Changes to a minibinder against the ribosomal processing cysteine protease Prp from Spirochaetaceae

Target sequence: MIRIVLTFRDSGQLQTLTSRGHANRTTNLPSEACAAVSVLLRTAARLFSHTDGLSIVGKADKPGHLELDVKDVPTQHQEWFRGAVDMLMLGLRDLQEEYPDSIQIRTDVRKR

Starting binder sequence: QSFDEFSDLEELIRAVEEAIKKLKKILKKDDDDDDDDDWFKIYLRAAYKVLERLLKHVKKASENKEMSDRKLRYQFRFLYALLKDVILDFSFFH

Folding the sequences together gives this model.
Amino acid sequence: MIRIVLTFRDSGQLQTLTSRGHANRTTNLPSEACAAVSVLLRTAARLFSHTDGLSIVGKADKPGHLELDVKDVPTQHQEWFRGAVDMLMLGLRDLQEEYPDSIQIRTDVRKR
Amino acid sequence: QSFDEFSDLEELIRAVEEAIKKLKKILKKDDDDDDDDDWFKIYLRAAYKVLERLLKHVKKASENKEMSDRKLRYQFRFLYALLKDVILDFSFFH
């Protein structure tokens, strides 16, 4: 089971993304669901890290763990950042629909 | 700044579509080896599936005029980043 939790600020901006339980830790049989989630999350992390002025702290210190903490999104990047997150969410929800027993997605709105 | 080379939204869309076709060709060349132990092949197949579905969503939204051209440009920018990381860079290394 892959558990993905996204938290959003009141403004609608992504604050945190946590992914746990990448089942591709099995040595011989990576699931297609795990690979697809990894594609989306790794690409999003790389895209964000290549964007000047975007302040994101990431942690991937354990197998099957990914954490992103969005500290600051400069004004000139806010629209495209929302567009990128919208695309990420669309991809993750498509994957949940295809692999409902393997992928769980929860979205929360954090206070201030 | 490679994104600025696509100053025309239609040019960006064509670049994304052409890159997805290249990924499909790469997957067909590797089909002779039906080996599920290959992490790289499994990763490429997953990437193609994700990218094709996302492209369908964005094109449908464009056809239905559900997004502004500015938002569409950001959506295709994300798709191009996916393709660049998966196909162009990984294919070069592998």
């Amino acid at each position: 089971m892959i558990r993905i939790v996204l938290t959003f600020r009141d403004s609608g901006q992504l604050q945190t993304l946590t992914s746990r339980g990448h089942a591709n830790r099995t040595t011989n049989l990576p699931s297609e669901a795990c690979a697809a989630v990894s594609v989306l999350l790794r690409t999003a992390a790389r895209l964000f890290s290549h964007t000047d002025g975007l302040s994101i702290v990431g942690k991937a210190d354990k197998p099957g763990h990914l954490e992103l903490d969005v500290k600051d999104v400069p004004t000139q990047h806010q629209e495209w950042f929302r567009g990128a997150v919208d695309m990420l969410m669309l991809g993750l929800r498509d994957l949940q629909e295809e692999y409902p027993d393997s992928i769980q997605i929860r979205t929360d709105v954090r206070k201030r | 700044q490679s994104f600025d080379e696509f100053s025309d939204l239609e040019e960006l869309i064509r670049a994304v579509e052409e890159a997805i076709k290249k990924l499909k060709k790469i997957l067909k060349k590797d089909d002779d080896d039906d080996d599920d132990d290959d992490w790289f092949k499994i990763y490429l197949r997953a990437a193609y599936k994700v990218l094709e579905r996302l492209l369908k969503h964005v094109k449908k939204a464009s056809e239905n005029k559900e997004m502004s051209d500015r938002k569409l440009r950001y959506q295709f920018r994300f798709l191009y980043a996916l393709l660049k990381d998966v196909i162009l860079d990984f294919s070069f290394f592998h």

All structures and outcomes here come from computational prediction, and none is measured.

1. Gln75Arg with Leu82Lys leaves the binder's predicted hold on the target far looser than that of the starting design, the first incumbent. In the binder's third helix, Gln75 hydrogen-bonds to the backbone of target Gly83 and lies against Met87, while Leu82 rests on target Val39 and Thr43. The variant cannot be placed reliably. Charged groups probably suit this largely nonpolar surface poorly, though either change could be responsible.

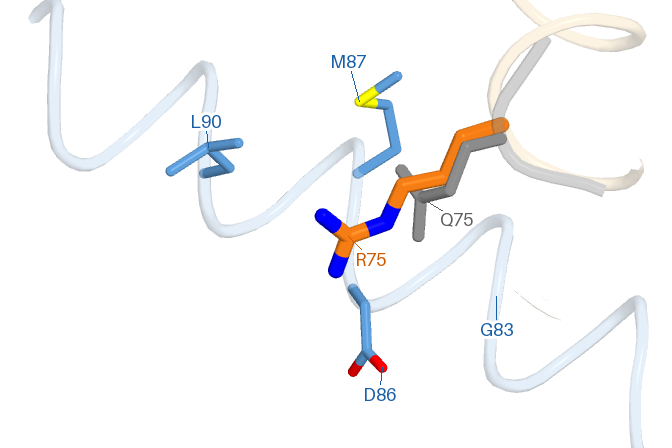
Gln75Arg, laid onto the earlier design's pose near target Gly83, Asp86, Met87 and Leu90, with the old side chain gray, the new one orange and target residues blue. Dashes in these pictures mark polar contacts in a single prediction; a bond that most other predictions lack is treated as absent in the text.

2. Leu54His appears, in the prediction, to impair binding. Leu54, in the binder's second helix, sits against target Met87, Leu90 and Gly91. With histidine there, no dependable binding arrangement emerges, which suggests that a polar ring is a poor match for this hydrophobic patch.

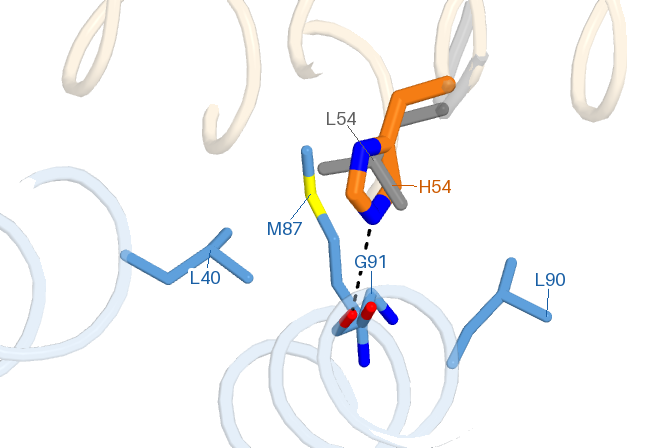
Leu54His beside target Leu40, Met87, Leu90 and Gly91.

3. Leu88Arg leaves the design about as good a predicted binder as the incumbent, which is retained. Neither side chain at this third-helix position makes lasting contact with the target, which probably explains why a charge is tolerated. Binder Leu82 loses touch with target Val39 at no evident cost.

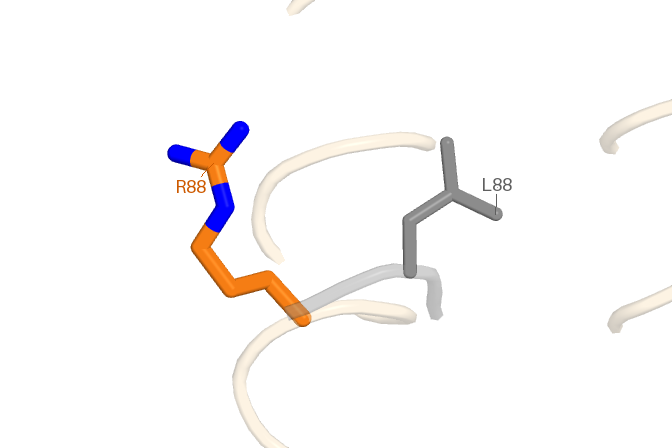
Leu88Arg, with the old binder laid onto the new pose and no target residue near enough to draw.

4. With Leu54Met, the binder is expected to bind less tightly. Methionine keeps target Met87 and Gly91 but trades Leu90 for Leu40. Elsewhere, binder Asp85 gains target Thr43 and binder Leu82 loses Val39. Since methionine is also nonpolar, the site seems to favor leucine's branched shape as well as its hydrophobicity.

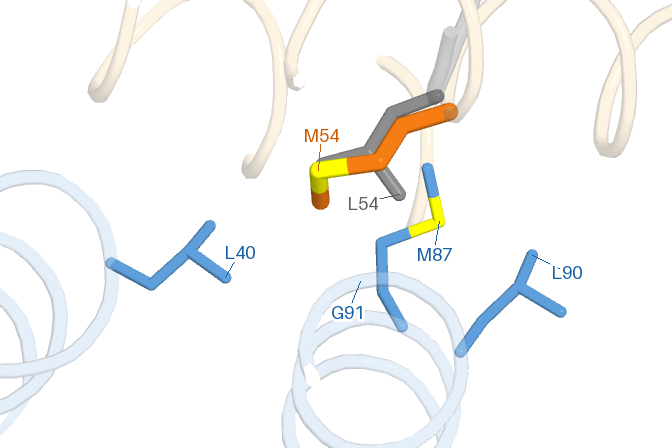
Leu54Met among target Leu40, Met87, Leu90 and Gly91.

5. The variant carrying Asp37Leu and Arg77Phe shows essentially no change in predicted affinity and is not kept. In a binder loop, Asp37 has no persistent target contact, and leucine only grazes target Leu29. In the third helix, arginine and phenylalanine alike just brush target Trp80. Both new hydrophobic groups seem too peripheral to bury much surface.

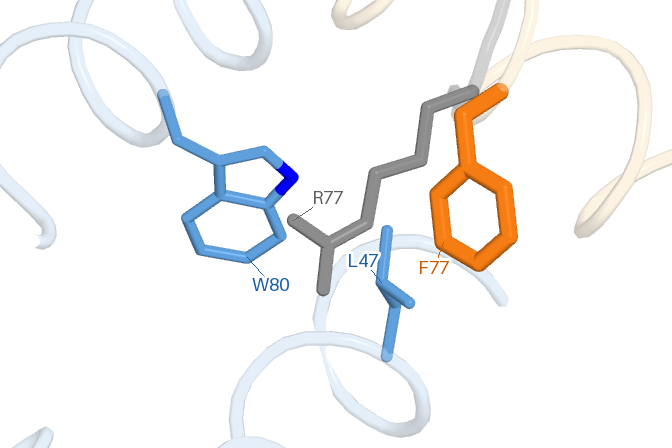
Arg77Phe near target Leu47 and Trp80.

6. Lys71Tyr with Ala81Gly leaves the modelled hold on the target tighter, and this design becomes the incumbent. Both positions are in the third helix. Lys71 forms a salt bridge with target Asp86, whereas tyrosine hydrogen-bonds to Asp86 and also lies over Gly83, whose lack of a side chain can accommodate a ring. Gly81 keeps only a trace of alanine's contact with target Leu47.

Binder Phe78 also gains target Phe48, Tyr74 hydrogen-bonds to target Glu79 and Arg53 meets target Asp94, while Leu82 loses target Val39. The helix may seat more closely, but neither change can be credited alone.

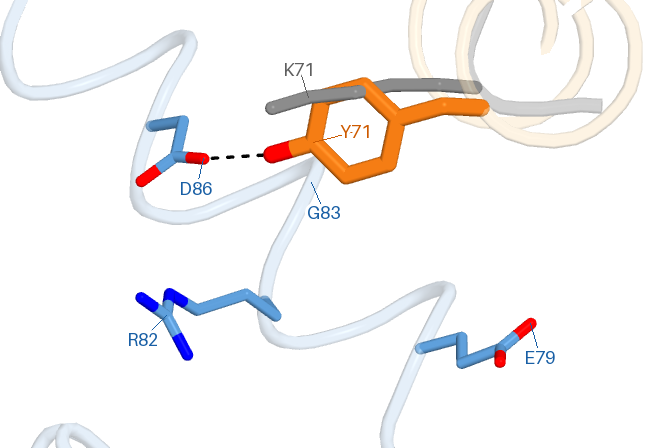
Lys71Tyr with target Glu79, Arg82, Gly83 and Asp86.

7. Ile42Lys with Leu82Ile appears to impair predicted binding. Ile42, in the second helix, rests on target Pro30, whereas lysine merely skims Ala35. Leu82 contacts target Thr43 and Ala44, but isoleucine retains only Thr43. Binder Arg53 also slips off target Asp94. Both changed sites give up nonpolar contact, so either may contribute.

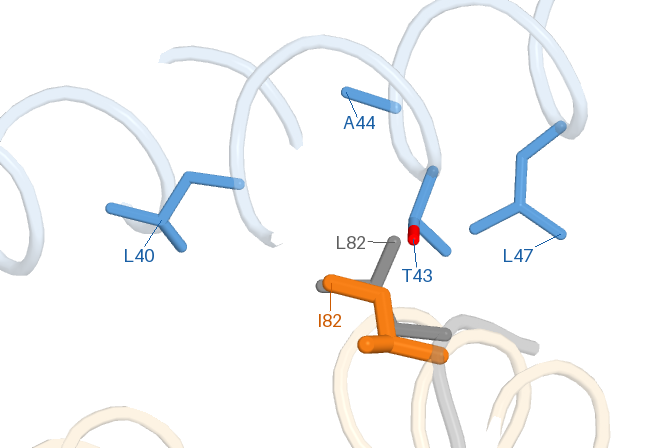
Leu82Ile facing target Leu40, Thr43, Ala44 and Leu47.

8. Leu54Ser leaves the design a far weaker predicted binder. Leucine covers target Met87 and Leu90 in the incumbent, and the serine variant has no reliable placement. A small polar side chain presumably leaves this patch unfilled. Together with histidine and methionine, it points to a need for both nonpolar character and close fit.

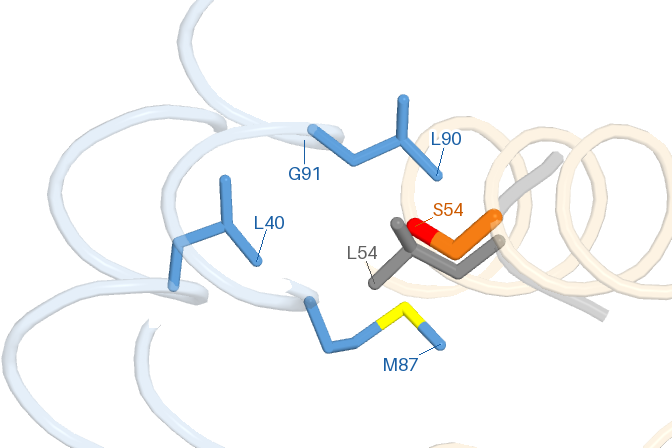
Leu54Ser opposite target Leu40, Met87, Leu90 and Gly91.

9. With Tyr43Phe and Leu54Met, the binder is expected to bind much less tightly. Tyr43, in the second helix, lies on target Val39 and hydrogen-bonds to target Arg42. Phenylalanine keeps Val39 and adds Ala35 but lacks the hydroxyl for that bond. Met54 again trades target Leu90 for Leu40 and also touches Gly91.

Hydrogen bonds from binder Lys49 to target Tyr99 and from binder Gln75 to target Gly83 disappear, as does binder Asp85's packing against target Arg46. The drop exceeds that for Leu54Met alone, so the hydroxyl may matter, although the incumbent has changed in between.

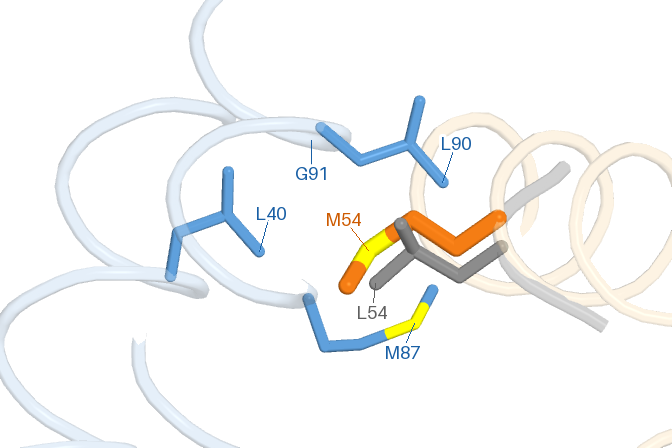
Leu54Met next to target Leu40, Met87, Leu90 and Gly91.

10. Variant Asp85Glu shows a gain in predicted affinity and becomes the incumbent. Both acids, in the third helix, touch target Thr43 and form a salt bridge with Arg46. Glutamate packs less against Arg46 but adds a hydrogen bond to target His50, plausibly because its extra methylene extends its reach. Binder Tyr43 gains target Ser38, while binder Asp89 loses its salt bridge with target Arg42.

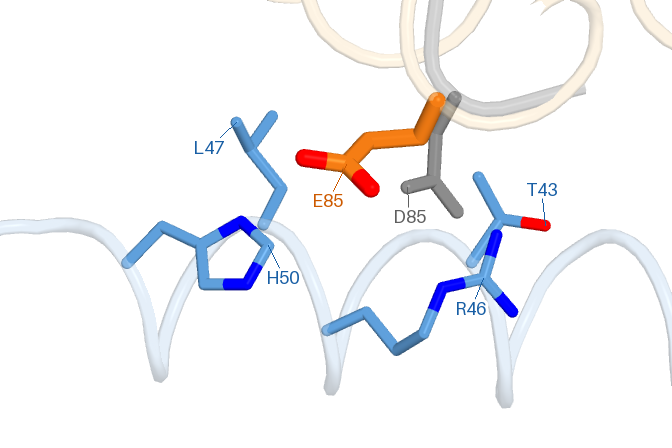
Asp85Glu with target Thr43, Arg46, Leu47 and His50.

11. Phe78Leu leaves the computed hold on the target looser. From the third helix, Phe78 fills a hydrophobic pocket formed by target Leu47, Phe48, Trp80, Ala84, Met87 and Leu88. Leucine reaches only Ala84 and Met87, and binder Tyr43 loses target Ser38. The pocket appears to need the bulk of the aromatic ring.

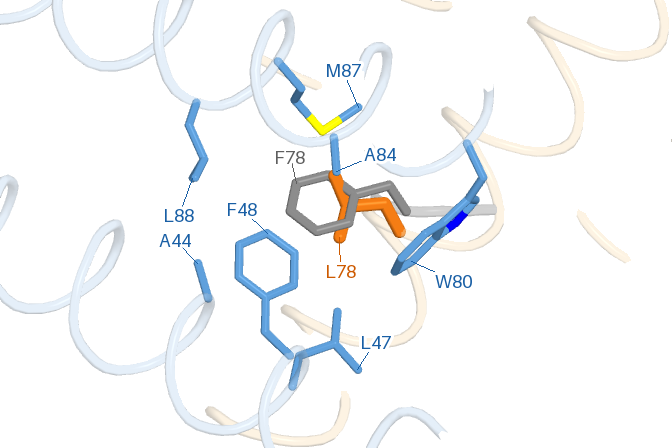
Phe78Leu amid target Ala44, Leu47, Phe48, Trp80, Ala84, Met87 and Leu88.

12. Arg77Ser appears to improve predicted binding, and the design becomes the incumbent. Neither residue contacts the target consistently. Elsewhere, binder Lys49 packs against target Glu98, while binder Trp39 and Tyr43 lose target Leu29 and Ser38, respectively. These shifts do not explain the gain.

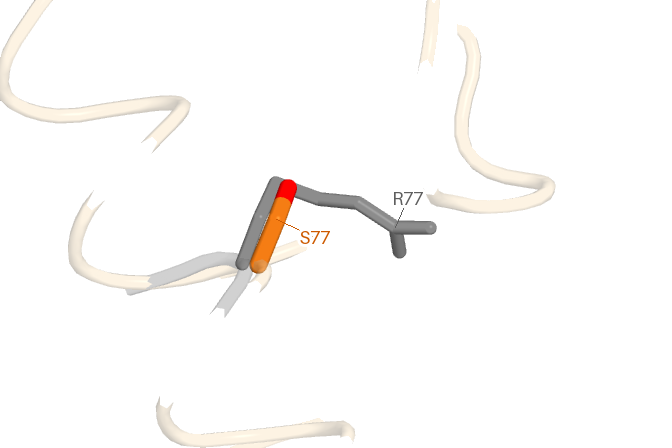
Arg77Ser, with no target residue near enough to draw.

13. Ile42Asn leaves the design a weaker predicted binder. Isoleucine lies against the ring of Pro30 in a target loop, whereas asparagine finds no lasting partner. This isolated change suggests that the nonpolar contact is useful, consistent with design 7, which places lysine here.

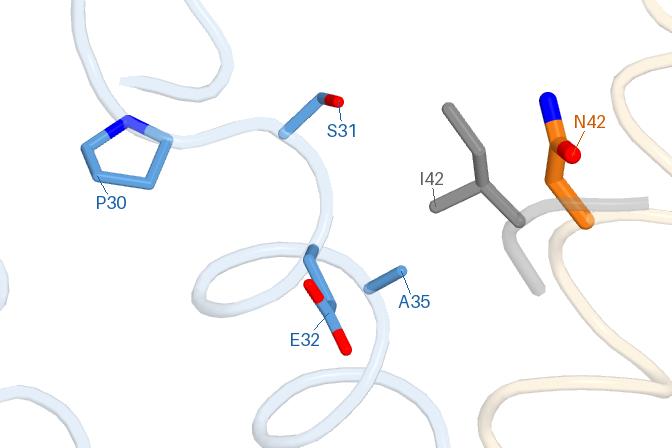
Ile42Asn near target Pro30, Ser31, Glu32 and Ala35.

14. With Ala47Phe, the binder is expected to bind less tightly. Ala47, in the second helix, touches target Val39, and phenylalanine adds Thr43. Binder Asp37, Val58 and Glu85 gain packing against target Leu29, Met87 and Arg46, respectively. However, binder Tyr43, Val50 and Arg53 lose target Val39, Ala36 and Asp94. The ring probably pushes its own helix out of position, so the added contacts do not compensate.

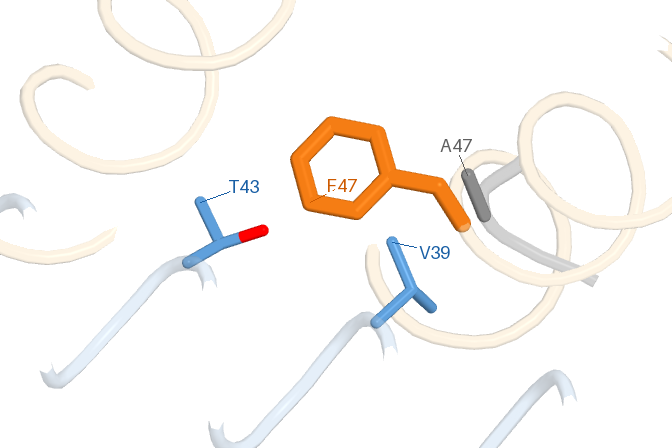
Ala47Phe opposite target Val39 and Thr43.

15. Variant Tyr74His shows about the same predicted affinity, and the incumbent stays. Both rings lie against target Glu79 and Trp80 from the third helix, and binder Glu85 gains packing against target Arg46. This partly polar site seems to accept either flat side chain.

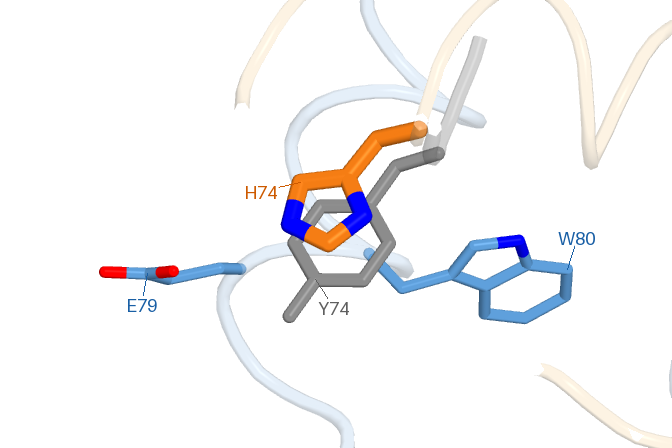
Tyr74His beside target Glu79 and Trp80.

16. Val50Ile with Leu82Val leaves the predicted hold on the target looser. Val50, in the second helix, fits against target Ala36, Leu40 and Leu95, and isoleucine exchanges Ala36 for Asp94. Leu82 rests on target Thr43, Ala44 and Leu47, which the shorter valine scarcely reaches.

Binder Arg53 gains a salt bridge with target Asp94, and binder Val58 and Phe78 pick up target Met87 and Ala44. However, binder Lys49 loses its packing against target Glu98 and its hydrogen bond to Tyr99, and binder His57 no longer hydrogen-bonds to target Asp94. Crowding at position 50 or a gap at position 82 could underlie the loss.

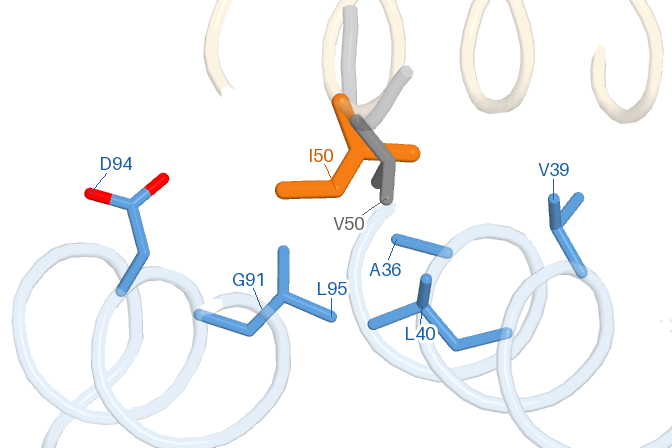
Val50Ile among target Ala36, Val39, Leu40, Gly91, Asp94 and Leu95.

The best design overall is design 12, which carries Lys71Tyr, Ala81Gly, Asp85Glu and Arg77Ser. It is predicted to bind far better than the starting design, with a confidently modelled interface.

Final binder sequence: QSFDEFSDLEELIRAVEEAIKKLKKILKKDDDDDDDDDWFKIYLRAAYKVLERLLKHVKKASENKEMSDRYLRYQFSFLYGLLKEVILDFSFFH

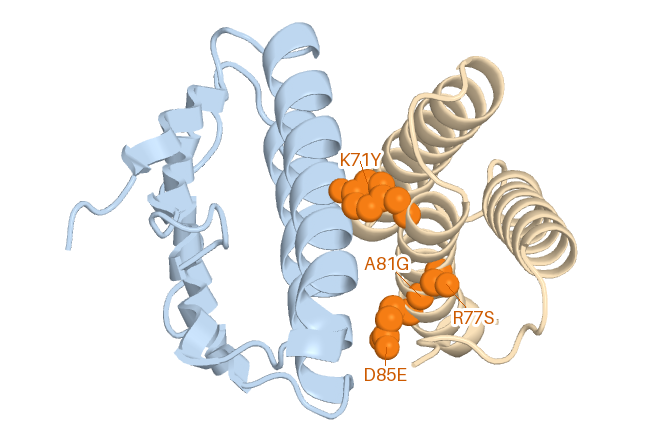
The final complex, with the target pale blue, the binder pale orange and side chains that differ from the start shown as orange spheres.

Against this target, the predictions favor a closely fitted nonpolar core supplied by the binder's second and third helices. They favor leucine at position 54 against target Met87 and Leu90, phenylalanine at 78 in the pocket around target Phe48, isoleucine at 42 on target Pro30, and a small residue at 47 over target Val39. Val50 and Leu82 also look worth keeping, although both are changed only in combination.

Around that core, the predictions favor glutamate at 85, reaching target Arg46 and His50, and tyrosine at 71 by target Gly83 and Asp86, tested only together with Gly81. Position 74 accepts tyrosine or histidine, and serine is preferred at 77 for unclear reasons. The best design also keeps polar links from binder Lys49, Arg53 and His57 to target Asp94, Glu98 and Tyr99, and from binder Gln75 to the backbone of target Gly83.

The changes to avoid, by these predictions, are polar side chains on the hydrophobic patches, smaller or differently shaped residues at positions 54 and 78, and a bulky ring at 47.